Editing an antibody Fv against proteinase inhibitor I78

The binder covered a patch of the Amnibacterium proteinase inhibitor I78 made up of a proline-bearing loop, the acidic helix that follows it, and neighbouring strands and turns. All structures and binding outcomes here were predicted by computer, and none was measured.

Target: MTSDPRTWAAEHSAALVGLPSAAAEQEVEDAGLRPRIAGPDVVLTLEYRPDRITLVTDRAGLVTEVVPG

Starting design: VH: EVQLVQSGAEVKKPGASVKVSCEASGYDSTNLLVNWVRQATGQGPEWMGWMVLGTGHTGYAQKFQGRVTLTGDTSISTAYMELSSLRSEDTAVYYCARLGPLDGDYRYYIADLWGRGTLVTVSS VL: DIVMTQSPSILSASVGDRVTITCRASQTISNNLAWYQQKPAEAPKLLIYKASNLLSGVPSRFSGSGSGTEFTLTISSLQPDDFGIYYCQQNHRMRFNFGQGTKVEIK

Computed backbone of the complex, before any changes:
Amino acid sequence: MTSDPRTWAAEHSAALVGLPSAAAEQEVEDAGLRPRIAGPDVVLTLEYRPDRITLVTDRAGLVTEVVPG
Amino acid sequence: EVQLVQSGAEVKKPGASVKVSCEASGYDSTNLLVNWVRQATGQGPEWMGWMVLGTGHTGYAQKFQGRVTLTGDTSISTAYMELSSLRSEDTAVYYCARLGPLDGDYRYYIADLWGRGTLVTVSS
Amino acid sequence: DIVMTQSPSILSASVGDRVTITCRASQTISNNLAWYQQKPAEAPKLLIYKASNLLSGVPSRFSGSGSGTEFTLTISSLQPDDFGIYYCQQNHRMRFNFGQGTKVEIK
Repeated sequence: MTSDPRTWAAEHSAALVGLPSAAAEQEVEDAGLRPRIAGPDVVLTLEYRPDRITLVTDRAGLVTEVVPG
Repeated sequence: EVQLVQSGAEVKKPGASVKVSCEASGYDSTNLLVNWVRQATGQGPEWMGWMVLGTGHTGYAQKFQGRVTLTGDTSISTAYMELSSLRSEDTAVYYCARLGPLDGDYRYYIADLWGRGTLVTVSS
Repeated sequence: DIVMTQSPSILSASVGDRVTITCRASQTISNNLAWYQQKPAEAPKLLIYKASNLLSGVPSRFSGSGSGTEFTLTISSLQPDDFGIYYCQQNHRMRFNFGQGTKVEIK
């Protein structure tokens, strides 16, 4: 069963926050979800993708937030 | 000016452990990502692992999984590499390097600053 | 971990020669390939990242190409300062494996 991205994000945020974005991206892919990397200057749209996890990063590329969609 | 200052040369016997330090000076180090690479004389570099100073997250190369431990102390902006169960083939220069994003691409990491290296000699 | 294989191991060349070094990854790494130059008693120095992008300050005689599993470093006209050892390094998905190196020496 493919995890709902909202449920998945809630369950995994603590483990992903602070990781390098490329490492966190791998975790999302291993779960069968689509990762998106959003750097500190990216303006996210309201578009929601039911199979996507957005990984927000700081300027060092470390994940600060895990957002479903 | 940012520098990575490594601890001095070490001589160890087989079976011992070694802990090499890497201090980031002149840098705001709250989110420093440190890579560790060693190079034996006449050999290519070998990647050992990376560690996030501040959060403690690590990623280890398969060859060193179980023998290397990467840690840090944010209060003194210092990363550590400890290698256990030393053998003569572990004789090498051990480098720390800063990994950083390049070109504003926050998924792309590469070493952009290297320490001068620490020679570790393992001999009976 | 991904194995990086360079060829040749040693390349004997003269000043002015066009030299080509190849690097093969054991599985696809997209364009996540860097080239380093190392002089004796020094840490490796980055030349090229993302397979083909020259780092600022690197002479334009250096070029890189390739993607997937096959990559090439070319020096269009070898200069005295270019003798040394060259390493490829993959950096796909936070892994940082190096090739064994290619020594470029005076013929």

Binder residues carry H: (heavy chain) or L: (light chain) and are numbered sequentially along each chain; target residues have no prefix. At the start, H:L33, H:W50, H:V52, H:Y109 and L:M94 surrounded P20, while H:R107 and L:R93 paired with E25 and E29 on the helix.

Trial 1. The H:V52→L/H:P101→A/H:R107→S variant brought no predicted gain or loss and was not kept. H:L52 held L62 but left P20, and H:A101 only grazed A60. H:S107 stayed against I37 without the arginine's salt bridge to E25. L:R93 picked up that glutamate, perhaps compensating.

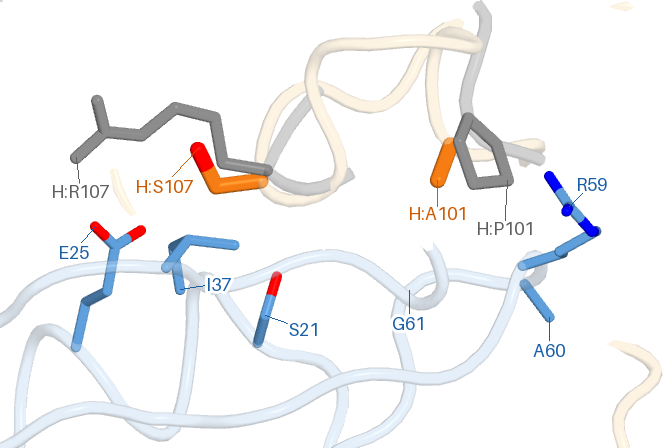
H:R107→S and H:P101→A near E25, I37 and A60, with old side chains gray, new ones orange and target residues blue. The close-ups each come from a single predicted structure, whose polar contacts are dashed; some don't hold up in repeat predictions, and the text doesn't count them.

Trial 2. With H:Y106→D/L:R93→S, the binder was expected to bind less tightly, and the start remained the running best. H:Y106 had lain across G39, P40, R59 and G61, while L:R93 had engaged Q26 and E29. The variant could not be placed reliably on the target, so its contacts were unknown.

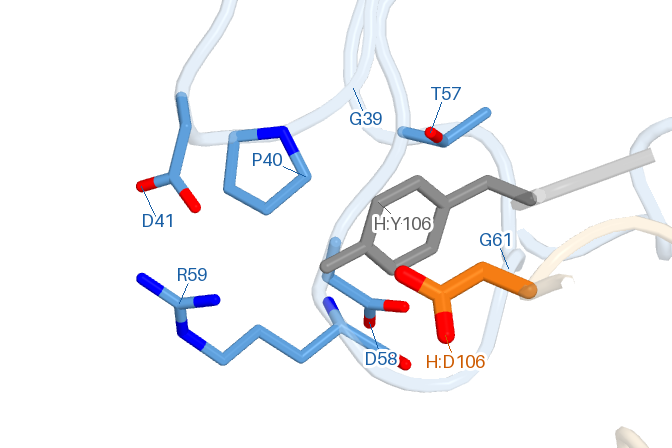
H:Y106→D beside G39, P40, R59 and G61.

Trial 3. The predicted consequence of H:V52→L/H:Y109→L was a loss in binding, and the pair was dropped. H:Y109 had covered P20 and G61 and hydrogen-bonded to the backbone of A60 and G61; leucine merely brushed P20. H:L52 shifted to L19, and H:L33 also lost P20. Since H:V52→L had been tolerated in trial 1, H:Y109→L seemed the likelier cause.

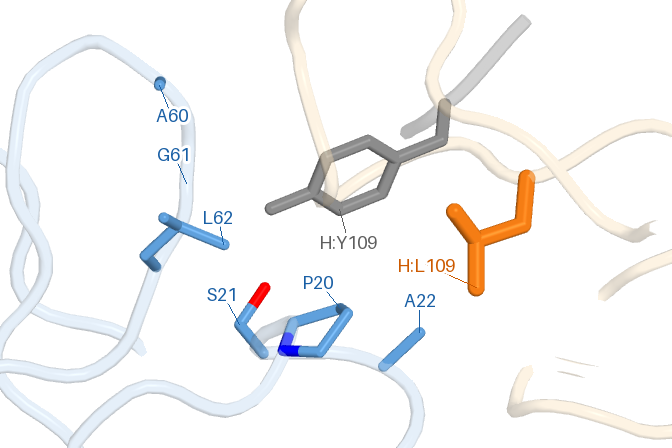
H:Y109→L near P20, A60 and G61.

Trial 4. The edits H:N31→R/L:R93→Y were made, leaving predicted binding about the same, and were not carried forward. H:R31 turned a hydrogen bond with D58 into a salt bridge. L:Y93 did the reverse at E29 and lay along E25 and Q26. The two effects may have cancelled, or both may have been small.

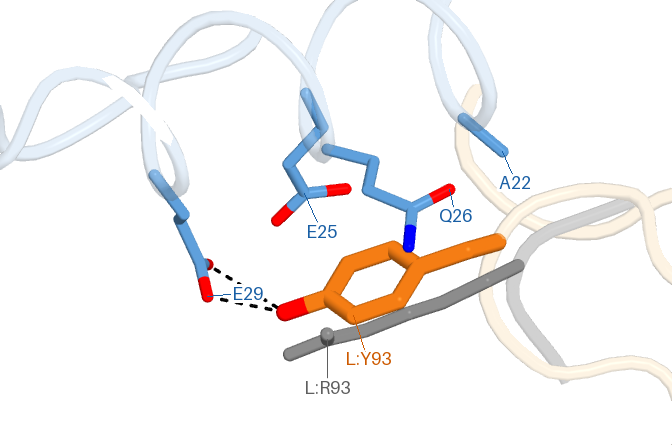
L:R93→Y alongside E25, Q26 and E29.

Trial 5. When H:P101→V/H:R107→N was modelled, the complex was stabilized, and this became the running best. H:V101 rested on A60 as proline had. H:N107 kept I37 and exchanged the E25 salt bridge for a hydrogen bond and close packing. Elsewhere, H:Y106 reached T57 and H:N31 lost its bond to D58. A shorter polar side chain may have fitted the helix better, or removing proline may have relaxed the binder's loop; neither edit was tested alone.

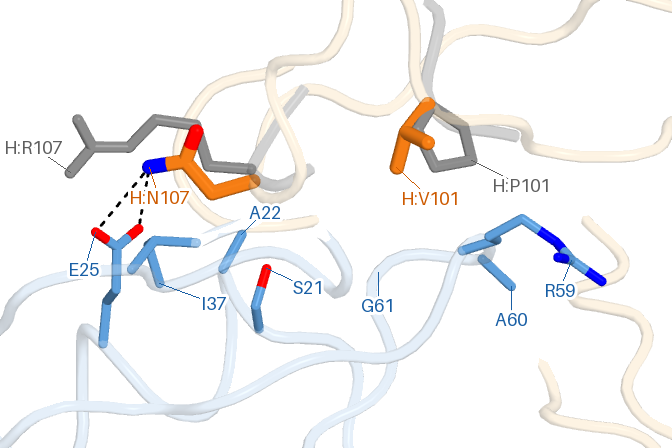
H:R107→N and H:P101→V near E25, I37 and A60.

Trial 6. The H:Y109→M variant seemed no different as a binder in the model and was set aside. Methionine kept G61 but gave up P20, A22 and the tyrosine's hydrogen bonds. New bonds from H:N107 to S21 and the A22 backbone possibly made up the difference.

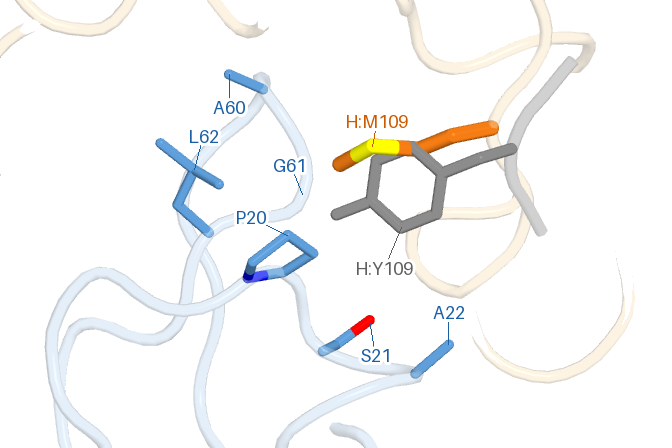
H:Y109→M among P20, A22, A60 and G61.

Trial 7. The H:W50→F/L:M94→L variant was predicted to bind far worse and was dropped. H:F50 scarcely reached P20, against which tryptophan had packed, whereas L:L94 retained methionine's contacts with P20, A22 and A23. Aromatic faces stack well on proline, so the smaller ring was the likelier cause, though it was not isolated.

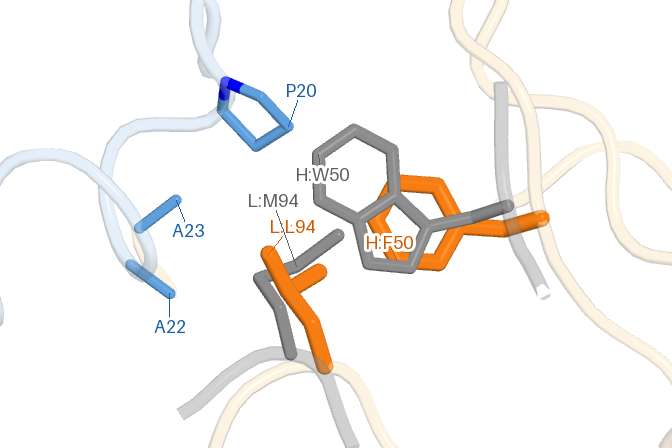
L:M94→L and H:W50→F around P20, A22 and A23.

Trial 8. With H:Y106→F/L:R93→K, binding was expected to weaken, and the running best stood. H:F106 kept the tyrosine's contacts except T57. L:K93 still paired with E29 but lacked arginine's salt bridge to E25 and hydrogen bond to Q26. Lysine spans several partners less readily than arginine, although either edit could have been responsible.

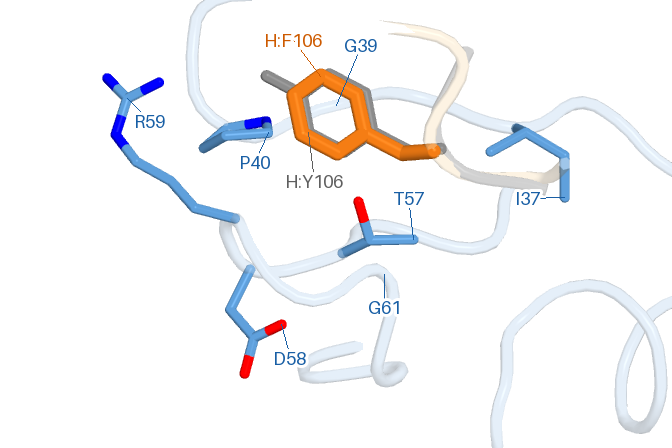
H:Y106→F beside G39, P40, T57 and R59.

Trial 9. For H:L33→G/H:Y109→E, the computed consequence was a large loss in binding, and both were discarded. Both original side chains had touched P20; neither replacement made a lasting contact. The binder shifted, and H:Y106 lost its backbone hydrogen bond to S21. Stripping nonpolar cover from the proline while introducing a charge probably explained the loss.

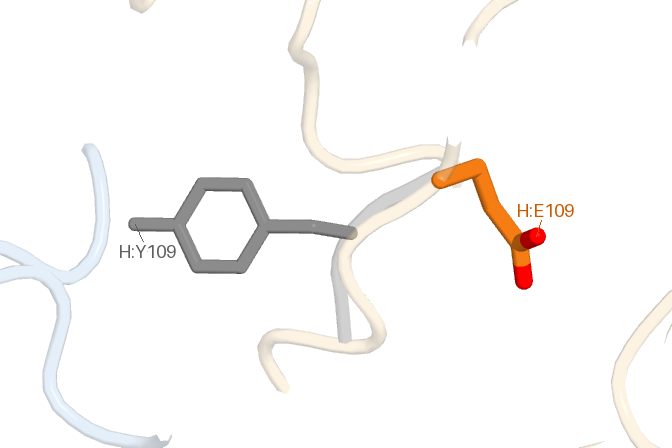
H:Y109→E with the old binder laid onto the new pose and no target residue near enough to draw.

Trial 10. The binder received H:Y106→S/H:Y109→D, and predicted binding declined steeply, so neither was kept. H:S106 retained only the backbone bond to S21, and H:D109 held nothing steadily. H:Y108 moved onto P20 and G61, but H:N107 came away from E25 and I37. Small polar residues apparently could not hold the loop as the two rings had.

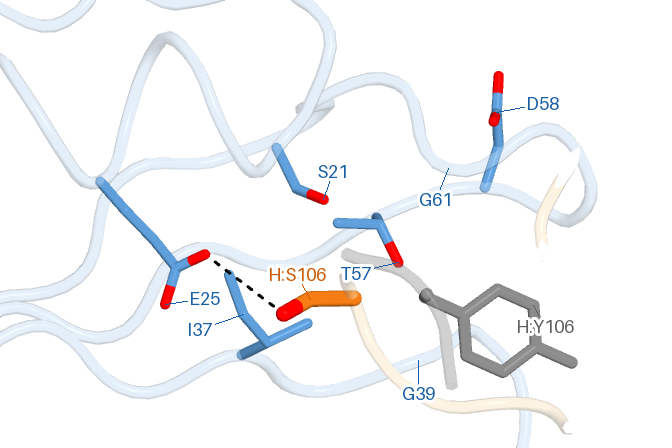
H:Y106→S near S21, G39, T57 and G61.

Trial 11. When H:N31→Y was modelled, the complex was destabilized, and the edit was rejected. Tyrosine touched L62 just as asparagine had, and H:T55 gained G18. These contacts did not explain the decline.

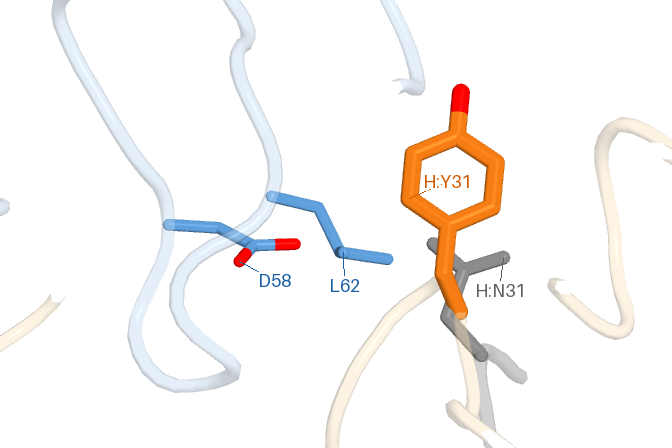
H:N31→Y next to D58 and L62.

Trial 12. The H:Y109→W variant appeared a stronger binder in the model and became the running best. Tryptophan kept P20 and G61, left A22, reached L62, and hydrogen-bonded to S21 instead of the A60 and G61 backbone. H:N107 gained bonds to S21 and A22, though it and H:Y106 lost some packing. The broader ring plausibly filled the nonpolar space beside the proline better.

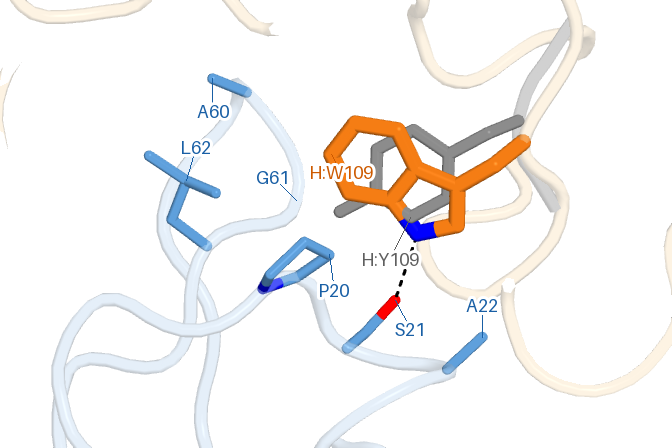
H:Y109→W among P20, S21, G61 and L62.

Trial 13. The H:N31→D/H:G100→V/H:W109→F variant was predicted to bind better and was kept as the running best. H:F109 held P20 and G61 and regained A22, giving up L62 and the S21 bond. H:D31 settled on L62, which asparagine had only grazed, but brought its negative charge close to D58. H:V100 made no lasting target contact and may have acted through loop shape. The contacts did not clearly account for the gain, and no single edit could be credited.

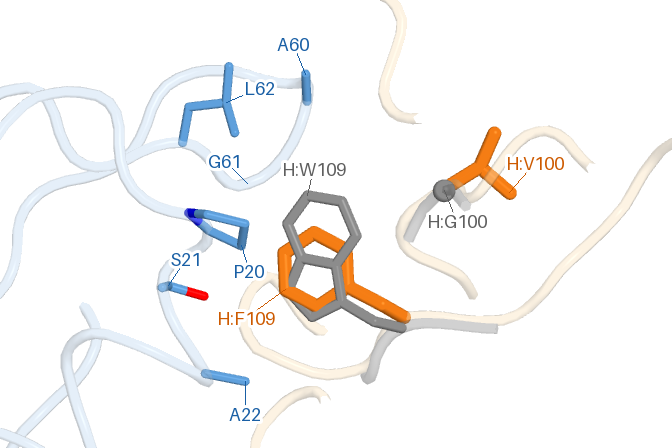
H:W109→F and H:G100→V with P20, S21, A22 and G61.

Trial 14. With H:Y106→L/H:N107→S, the binder was expected to bind about as tightly, and the running best stayed. H:L106 kept R59 and the backbone bond to S21 but lost G39, P40 and G61. H:S107 only skimmed E25 and I37, without asparagine's hydrogen bond. The lost contacts apparently mattered little in this background.

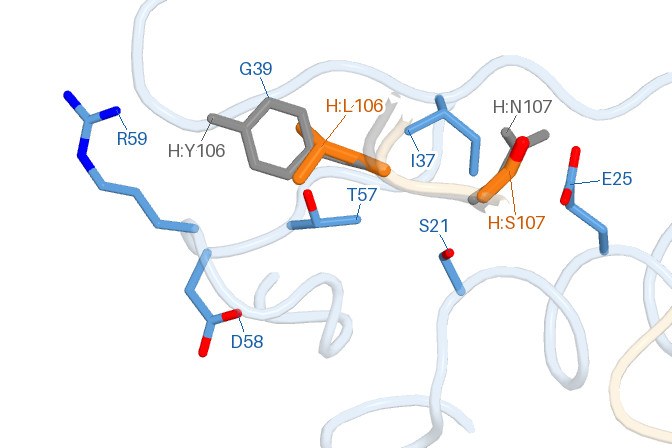
H:Y106→L and H:N107→S near S21, E25, I37 and R59.

Trial 15. H:H57→K/L:R93→K made no appreciable difference to predicted binding and was not adopted. H:K57 kept L19, left G18, and bonded to the backbone of A15 instead of V17. L:K93 retained only the E29 salt bridge. Its tolerance here cautioned against blaming lysine alone for trial 8.

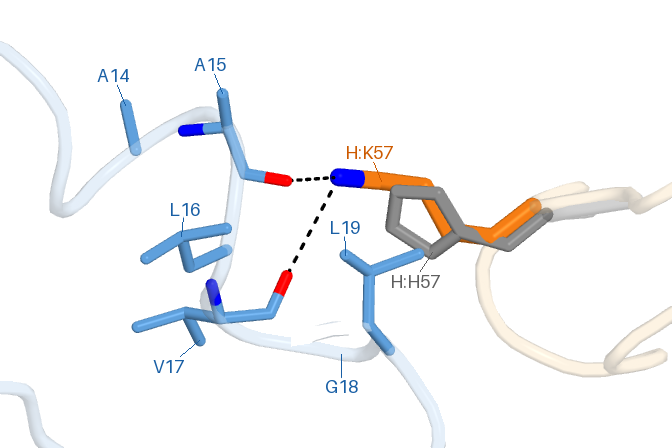
H:H57→K along A15, V17, G18 and L19.

The best design overall came from trial 13 and was predicted to bind far better than the start, with a confidently modelled interface. It carried H:N31→D/H:G100→V/H:P101→V/H:R107→N/H:Y109→F.

Final design: VH: EVQLVQSGAEVKKPGASVKVSCEASGYDSTDLLVNWVRQATGQGPEWMGWMVLGTGHTGYAQKFQGRVTLTGDTSISTAYMELSSLRSEDTAVYYCARLVVLDGDYNYFIADLWGRGTLVTVSS VL: DIVMTQSPSILSASVGDRVTITCRASQTISNNLAWYQQKPAEAPKLLIYKASNLLSGVPSRFSGSGSGTEFTLTISSLQPDDFGIYYCQQNHRMRFNFGQGTKVEIK

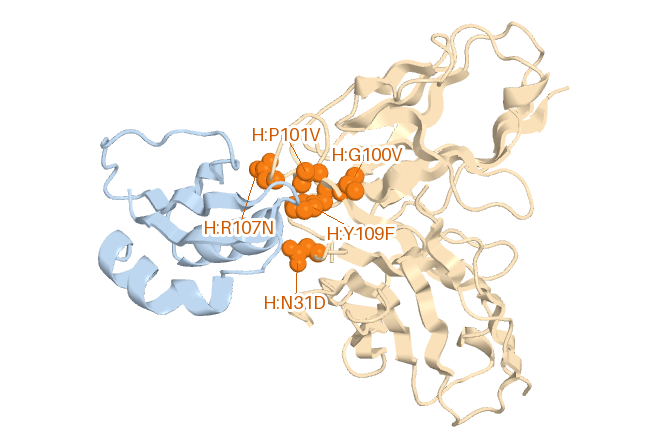
The whole final complex, with the target pale blue, the binder pale orange and side chains that differ from the start as orange spheres.

The predictions favored a nonpolar enclosure for P20, built from H:L33, H:W50, H:V52, L:M94 and an aromatic residue at H:109. Tryptophan at H:109 gave the only gain traced to a single edit; phenylalanine served in the best design, and methionine matched tyrosine. Around this core, they favored valine at H:101 against A60 together with asparagine at H:107 against E25 and I37. Tyrosine suited H:106, whose backbone bonded to S21, and arginine suited L:93, facing the acidic helix, although both positions accepted substitutes in some combinations. H:D31 and H:V100 were supported only as a set with H:F109.

The predictions disfavored tyrosine at H:31 and, on the evidence of paired edits, acidic residues or leucine at H:109, small polar residues at H:106, glycine at H:33 and a smaller ring at H:50. Each of the largest predicted losses in binding involved shrinking a side chain that had covered P20.